Target, an acylphosphatase from Baetidae: MDWSEHSPLNGELISVDFEVFGKVQGVSYRKYAVAAAEKFNVRGWCKNTAKGSVRGNIEGPKAQVYLMKDWIRNEGSPYSKTESVEFGMEINIPSYKYTDFSSMEEEDKEEEN

Starting binder, an antibody Fv: VH: QVQLQHSGGGLEQPGGSLRISCAASGFTFSSNLMSWVRQAPGKGLQWVSTIYSLIDLTHYADSVRGRFTVSRDTSKNMVYLQMNSLRVEDTALYYCVKHSIFDSFWGQGTLVTVSS VL: DIQMTQSPATLSVSPGETVTLSCRASQSVRSLLAWYRHKAGQAPMILVSGASTRASGAPARFSGSGYGTEFTLTITSLQSEDFAVYYCLQDNFLTGTFGQGTKVEVK

Backbone model:
């Protein structure tokens, strides 16, 4: 990957939590987020929350994480309407925690007892 | 609705300079990934340059590195390609492209001709 | 640099036929492979992204497959608008490499 040209942010692995609000459930948001993460080569997870938001984590090289943050902030899935997004602190990490970016089980749908 | 309107283009001599432009609407320009793709007469598509303005990230094909500069003006929703030290092989139809996850949006292109 | 090699260079077929176009990458691009149809006088049209995901405007007769270095585009029941040049693209959002193209022409 030739990301180091003209960017001091390439090569540094970071992790950041997020939560996105608006019309973001029932609009294939998590499916598109998985596809976006695959395209940007970032890892992590996302899930629907009981309050109607989507939350998750992104990890990867800083430039690629910023591409994913931009997609979350400014694009979303085709029928989504992002009203706001919260990003947590960006934390430097020594290595990946996850092997891919996955859609996790929904909080209000995890009733398998 | 994404719309990409080209301007600029024309005839230049080898060693000359030209700037081509792409006006964008229907998305937040400063936060998007844009690229330039060209097609020389009788040839295939060639990726030229990429700009992602959120982190001021640019990338260039080896054939244009050091001669071309991609830039943006977010107040005018414009992407530019400044082409210096032009060569005959830079003759092509130049497209600007906005990328999304499953789709891409292309302008209709602008012709640049470099000849003596 | 990644090189993308398409085969065949030219394919002569009749309307209604099913064809398969191939694209090989010089090193793994995982699933970051797109297919385009380019008709003369028009901007290129994306058909498939992520190796196998059909783009929203692409007809259902187009399907893609592959991972890593070997990829295919299948077109079932060719229509008149499908006689065009097809390109594969390695696309990681910051860099791209097109294959040299496959021309699909009427027999």
């Amino acid at each position: 990957m030739d990301w180091s040209e003209h960017s001091p942010l390439n090569g540094e692995l970071i992790s950041v939590d997020f939560e996105v609000f608006g019309k973001v459930q029932g609009v294939s948001y998590r499916k598109y987020a998985v596809a976006a993460a695959e395209k940007f080569n970032v890892r992590g997870w996302c899930k629907n929350t009981a309050k109607g938001s989507v939350r998750g984590n992104i990890e990867g090289p800083k430039a690629q994480v910023y591409l994913m943050k931009d997609w979350i902030r400014n694009e979303g899935s085709p029928y989504s309407k992002t009203e706001s997004v919260e990003f947590g602190m960006e934390i430097n990490i020594p290595s990946y925690k996850y092997t891919d970016f996955s859609s996790m089980e929904e909080e209000d749908k995890e009733e398998e007892n | 609705q994404v719309q990409l309107q080209h301007s600029g283009g024309g005839l230049e001599q080898p060693g000359g300079s030209l700037r081509i432009s792409c006006a964008a609407s229907g998305f937040t320009f400063s936060s998007n990934l844009m690229s330039w793709v060209r097609q020389a007469p009788g040839k295939g598509l060639q990726w030229v340059s990429t700009i992602y303005s959120l982190i001021d990230l640019t990338h260039y094909a080896d054939s244009v590195r050091g001669r071309f500069t991609v830039s943006r003006d977010t107040s005018k929703n414009m992407v530019y390609l400044q082409m210096n030290s032009l060569r005959v092989e830079d003759t092509a139809l130049y497209y600007c492209v906005k990328h999304s996850i499953f789709d891409s949006f292309w302008g209709q292109g602008t012709l640049v001709t470099v000849s003596s | 640099d990644i090189q993308m090699t398409q085969s065949p260079a030219t394919l002569s077929v009749s309307p209604g036929e099913t064809v398969t176009l191939s694209c090989r990458a010089s090193q793994s691009v995982r699933s970051l492979l797109a297919w385009y149809r380019h008709k003369a006088g028009q901007a290129p049209m994306i058909l498939v992204s992520g190796a196998s995901t059909r783009a929203s405007g692409a007809p259902a007769r187009f399907s893609g497959s592959g991972y890593g270095t070997e990829f295919t585009l299948t077109i079932t029941s060719l229509q008149s608008e499908d006689f065009a040049v097809y390109y594969c693209l390695q696309d990681n959002f910051l860099t791209g490499t097109f294959g040299q193209g496959t021309k699909v022409e009427v027999k």

The site is largely helical. The binder's heavy chain (HC) meets Tyr32, Ala35, Ala36, Phe40 and Trp71 with CDR-H3, and Tyr66, Leu67 and Asp70 with CDR-H2. Its light chain (LC) covers Lys39 through Asn41, with a salt bridge from LC Asp91 to Lys39. Residues without HC or LC belong to the target, and numbering is sequential along each chain.

All structures and outcomes here are computed, and none has been checked by experiment. Each step is compared with the parent sequence, meaning the best design so far.

Problem 1. HC Ser31 touches Asn74, and HC Ile101 rests on Ala35, Ala36, Phe40 and Trp71. Does changing HC Ser31 to Arg and HC Ile101 to Met strengthen predicted binding?

Solution. No, predicted binding gets weaker. No reliable pose emerges, and neither mutation can be blamed alone.

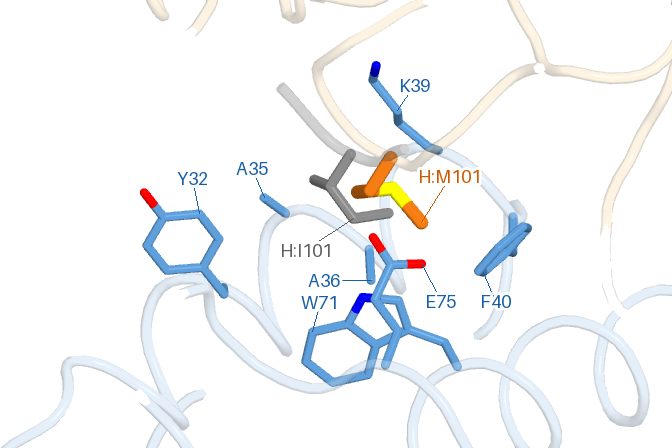
HC Ile101 (gray) to Met (orange), with target residues including Ala36, Phe40 and Trp71 in blue. Dashes in these pictures mark polar contacts in a single prediction; the description keeps to bonds found in a majority of the models.

Problem 2. HC Phe102 lies against Tyr32 and Ala35. Would the binder be expected to bind better or worse after HC Phe102 to Lys?

Solution. Worse, apparently. The pose is again uncertain, but a charge probably suits this nonpolar patch poorly.

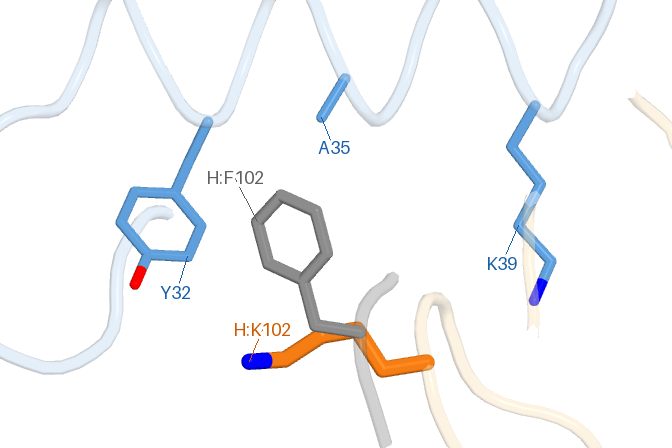
HC Phe102 to Lys, with Tyr32, Ala35 and Lys39.

Problem 3. LC Thr53, in CDR-L2, has no consistent target contact. Does the LC Thr53 to Phe variant lose predicted affinity?

Solution. No, it gains a great deal in the model and becomes the parent sequence. The ring covers Lys31, Tyr32 and Ala35, probably burying surface that threonine cannot reach. The pose also shifts: HC Leu54 and HC Ile55 meet Leu67, and HC Ser100 hydrogen-bonds to Glu75, while HC Tyr52 leaves Asp70.

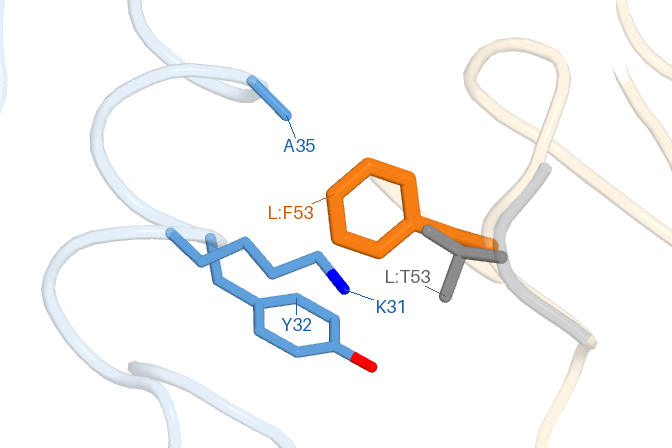
LC Thr53 to Phe, with Lys31, Tyr32 and Ala35, the old binder overlaid on the new pose.

Problem 4. HC Asp56 grazes Pro8, and HC Ile101 now touches Ala36, Lys39, Phe40 and Trp71. Does changing HC Asp56 to Gly and HC Ile101 to Val strengthen predicted binding?

Solution. Yes, predicted binding strengthens, and both mutations are kept. Glycine makes no lasting contact. Valine gives up Lys39, retains the hydrophobic partners and adds a backbone hydrogen bond to Glu75. It may fit more comfortably, though this step cannot separate the two mutations.

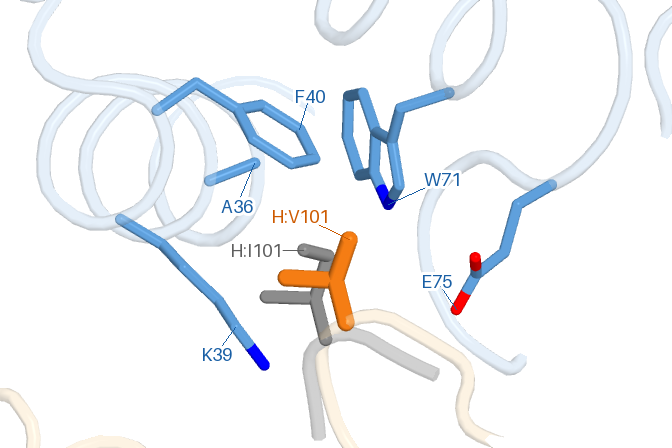
HC Ile101 to Val, with Ala36, Lys39, Phe40, Trp71 and Glu75.

Problem 5. HC Phe102 now contacts Tyr32, Ala35, Ala36 and Trp71. Would the modelled binding be better or worse after HC Phe102 to Leu?

Solution. Worse. Leucine misses Ala36 and Trp71, and the light chain loses contacts with Glu38 and Tyr32. Hydrophobicity seems insufficient without the ring's reach and flat shape.

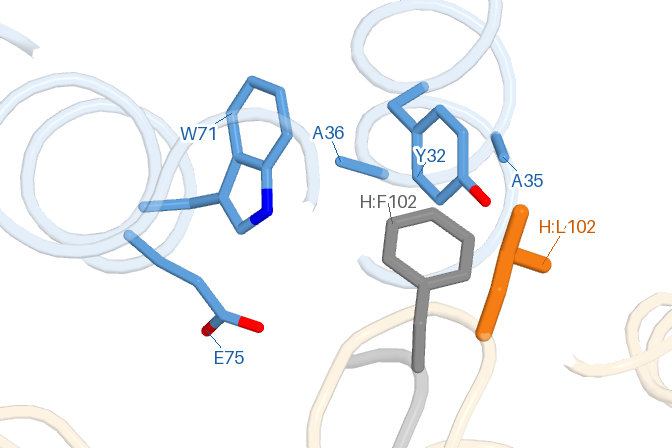
HC Phe102 to Leu, with Tyr32, Ala35, Ala36 and Trp71.

Problem 6. LC Phe53 covers Lys31, Tyr32 and Ala35. Does the LC Phe53 to Tyr variant lose predicted affinity?

Solution. Yes, predicted affinity is lost. The ring keeps its partners, but HC Ile55 leaves Leu67 and LC Ser31 loses its backbone hydrogen bond to Glu38. The hydroxyl may be costly to bury or may nudge the binder aside.

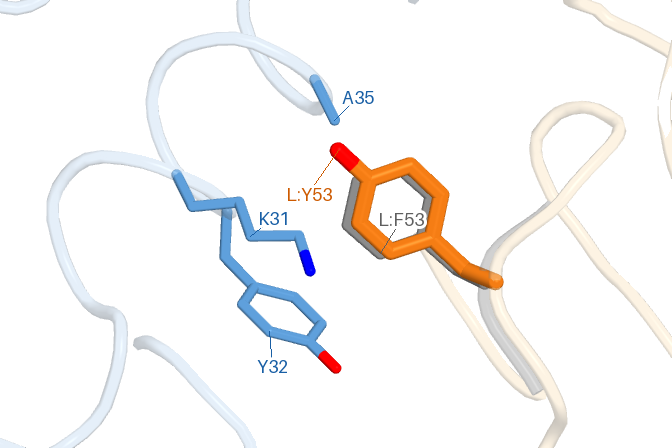
LC Phe53 to Tyr, with Lys31, Tyr32 and Ala35.

Problem 7. HC Ile55 touches Ala63 and Leu67, while HC Phe102 spans Tyr32, Ala35, Ala36 and Trp71. Does changing HC Ile55 to Leu and HC Phe102 to Tyr strengthen predicted binding?

Solution. No, predicted binding gets much weaker. Leucine trades Leu67 for Tyr66, and tyrosine retains only Tyr32. Its hydroxyl may keep the ring from seating, but either mutation could contribute.

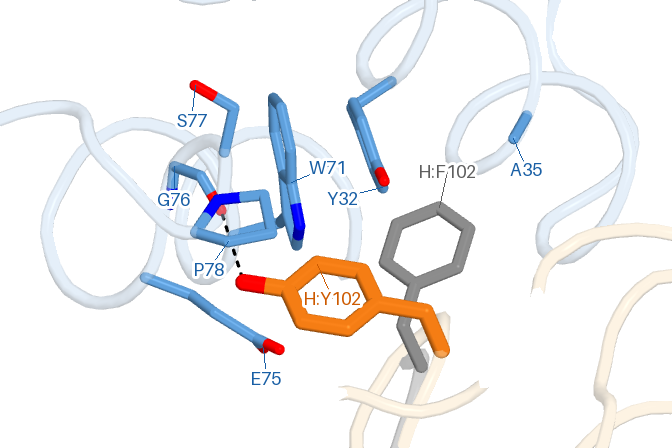
HC Phe102 to Tyr, with Tyr32, Ala35, Trp71 and Glu75.

Problem 8. LC Ser31 hydrogen-bonds to Glu38 through both backbone and side chain. Would the binder be expected to bind better or worse after LC Ser31 to Arg?

Solution. Neither, it should be similar, and the parent sequence stays. Arginine lies against Glu38 and forms a salt bridge, which perhaps only compensates for the lost hydrogen bonds.

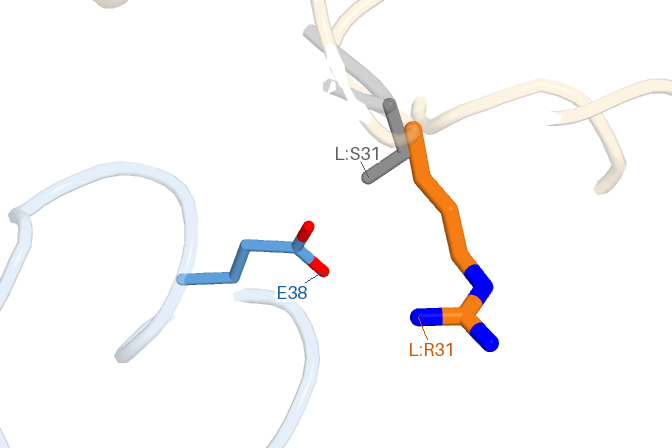
LC Ser31 to Arg, with Glu38.

Problem 9. HC Phe102 sits among Tyr32, Ala35, Ala36 and Trp71. Does the HC Phe102 to Trp variant lose predicted affinity?

Solution. Yes, the predicted loss is large. With no dependable pose to inspect, one can only infer that the double ring is too bulky.

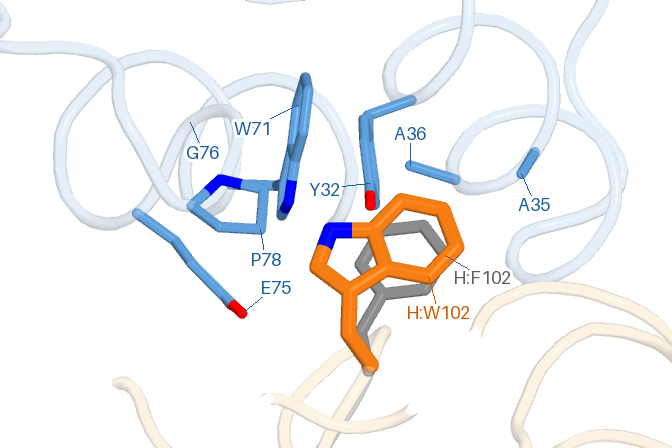
HC Phe102 to Trp, with Tyr32, Ala35, Ala36 and Trp71.

Problem 10. HC Phe102 and LC Phe53 share Tyr32 and Ala35 as partners. Does changing HC Phe102 to Ile and LC Phe53 to Tyr strengthen predicted binding?

Solution. No, predicted binding weakens. Isoleucine misses Ala36 and Trp71, as leucine did, and tyrosine loses Tyr32. The tyrosine is unfavorable alone, so isoleucine's share is unclear.

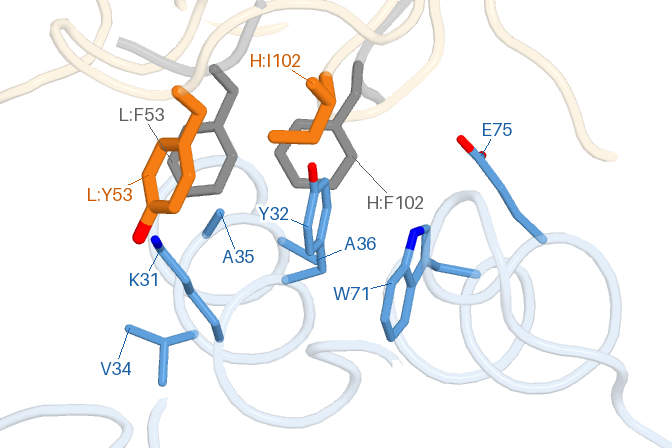
HC Phe102 to Ile and LC Phe53 to Tyr, with Lys31, Tyr32, Ala35, Ala36 and Trp71.

Problem 11. HC His59 touches Met1, and HC Val101 meets Ala36, Phe40, Trp71 and Glu75. Would the modelled binding be better or worse after HC His59 to Trp and HC Val101 to Pro?

Solution. Neither, it should be similar, so neither mutation is kept. Tryptophan only brushes His6. Proline keeps valine's hydrophobic partners, while the backbone hydrogen bond moves from Glu75 to Lys39. A compact ring seems tolerable, at least in this pairing.

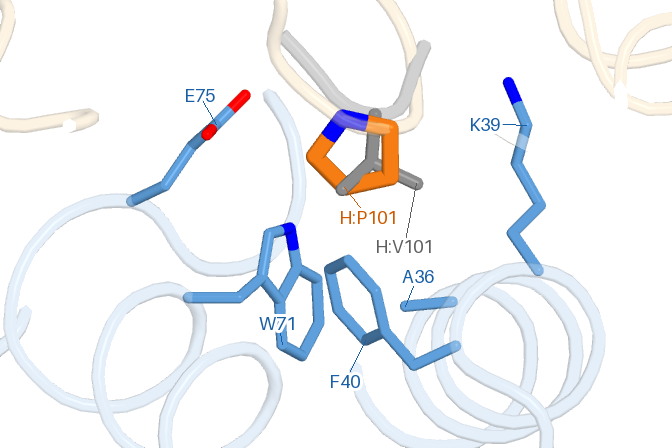
HC Val101 to Pro, with Ala36, Lys39, Phe40, Trp71 and Glu75.

Problem 12. LC Leu32 rests on Glu38 and Lys39. Does the LC Leu32 to Phe variant lose predicted affinity?

Solution. Yes, predicted affinity drops. Phenylalanine keeps both partners, but LC Arg30 and LC Ser31 lose hydrogen bonds with Glu38. The larger side chain may displace CDR-L1, outweighing new HC Ile55 contacts with Ser7 and Leu9.

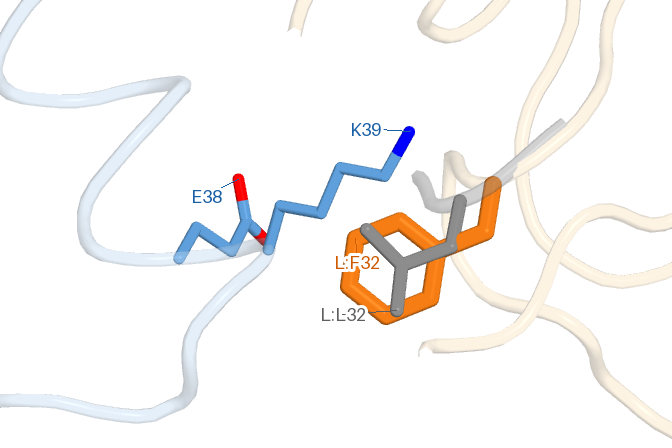
LC Leu32 to Phe, with Glu38 and Lys39.

Problem 13. HC Val101 nestles against Ala36, Phe40 and Trp71, its backbone bonded to Glu75. Does HC Val101 to Arg strengthen predicted binding?

Solution. No, predicted binding is far weaker. Arginine gains a salt bridge to Glu75 and hydrogen bonds to the backbone of Glu75 and Pro78, but abandons the hydrophobic pocket, and HC Phe102 loses Trp71. Polar bonds apparently cannot replace that packing.

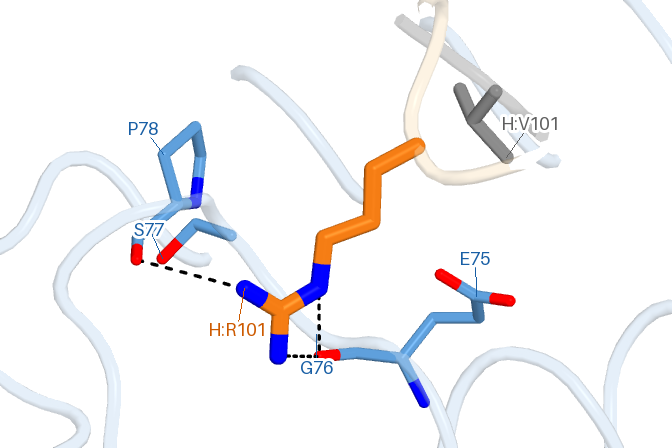
HC Val101 to Arg, with Glu75 through Pro78, the old binder overlaid on the new pose.

Problem 14. HC His59 touches Met1, and LC Phe93 reaches Leu9, Phe40, Gln64 and Leu67. Would the binder be expected to bind better or worse after HC His59 to Ala and LC Phe93 to Thr?

Solution. Worse, apparently. Alanine has no stable contact, and threonine keeps only Phe40. Uncovering the mostly hydrophobic patch is a plausible cause, though neither mutation is tested alone.

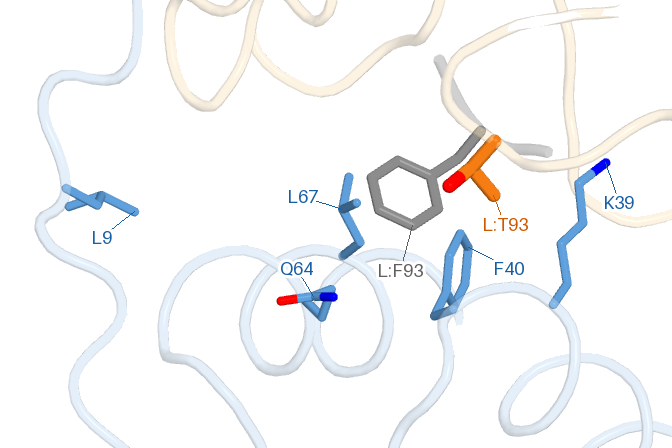
LC Phe93 to Thr, with Leu9, Phe40, Gln64 and Leu67.

Problem 15. LC Leu32 lies along Glu38 and Lys39. Does the LC Leu32 to Pro variant lose predicted affinity?

Solution. No, predicted affinity is preserved, and the parent sequence stays. Proline holds both partners, while the heavy chain gains some contacts and loses others. This position seems to accept a smaller side chain more readily than a larger one.

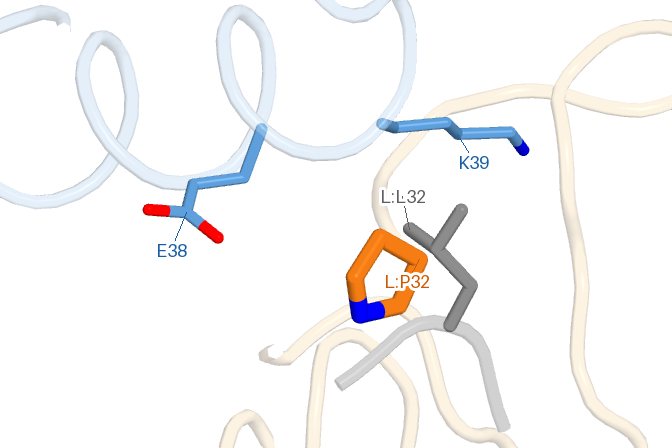
LC Leu32 to Pro, with Glu38 and Lys39.

Problem 16. HC Val101 contacts Ala36, Phe40 and Trp71 and hydrogen-bonds to Glu75. Does HC Val101 to Ile strengthen predicted binding?

Solution. No, predicted binding gets weaker. Isoleucine keeps the pocket and adds Lys39, but the backbone hydrogen bond switches from Glu75 to Lys39. Proline shows that switch without a net loss, so extra bulk is the likelier cause. This reversal suggests that valine contributes to the gain in step 4.

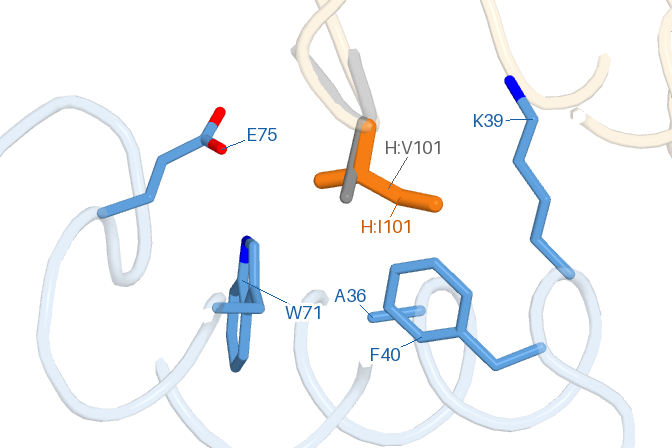
HC Val101 to Ile, with Ala36, Lys39, Phe40, Trp71 and Glu75.

Problem 17. HC Ser100 hydrogen-bonds to Glu75. Would the modelled binding be better or worse after HC Ser100 to Leu?

Solution. Better, and the mutation is kept. Leucine leans against Glu75, and the backbone of HC Phe102 gains a hydrogen bond to that residue. The loop probably benefits from added packing while still giving the glutamate a polar partner.

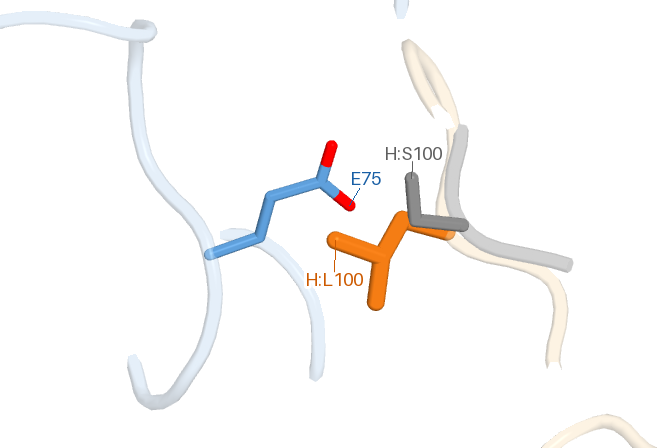
HC Ser100 to Leu, with Glu75.

The best design carries HC Asp56 to Gly, HC Ser100 to Leu, HC Ile101 to Val and LC Thr53 to Phe. It is predicted to bind far better than the start, with a confidently modelled interface.

Final sequence: VH: QVQLQHSGGGLEQPGGSLRISCAASGFTFSSNLMSWVRQAPGKGLQWVSTIYSLIGLTHYADSVRGRFTVSRDTSKNMVYLQMNSLRVEDTALYYCVKHLVFDSFWGQGTLVTVSS VL: DIQMTQSPATLSVSPGETVTLSCRASQSVRSLLAWYRHKAGQAPMILVSGASFRASGAPARFSGSGYGTEFTLTITSLQSEDFAVYYCLQDNFLTGTFGQGTKVEVK

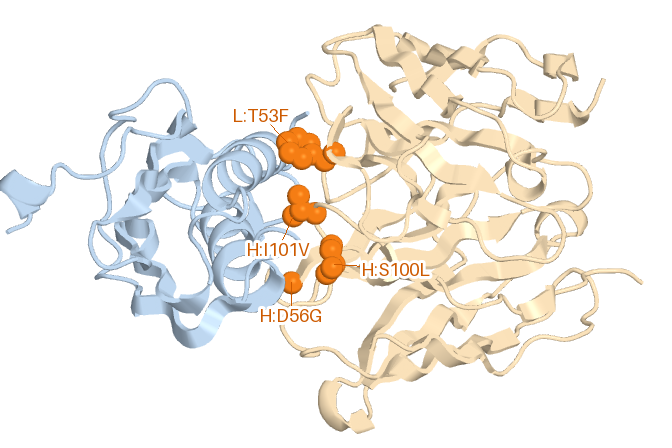
The final complex, with the target in pale blue, the binder in pale orange and the mutated side chains as orange spheres.

For this target, the predictions favor closely fitted hydrophobic side chains on the helical face. They favor phenylalanine at LC 53, over Lys31, Tyr32 and Ala35, and at HC 102, reaching Ala36 and Trp71. HC 101 suits a compact residue such as valine against Ala36, Phe40 and Trp71. Leucine at HC 100 covers Glu75, which the loop's backbone hydrogen-bonds. Supporting contacts include LC Phe93 on Leu9, Phe40 and Leu67, and salt bridges from LC Arg30 to Glu38 and LC Asp91 to Lys39.

The predictions argue against a charge at HC 101 or HC 102, a smaller or bulkier replacement for HC Phe102, a hydroxyl on LC Phe53, and extra bulk at HC 101 or LC 32. An added salt bridge brings no predicted gain when it displaces good packing or existing hydrogen bonds.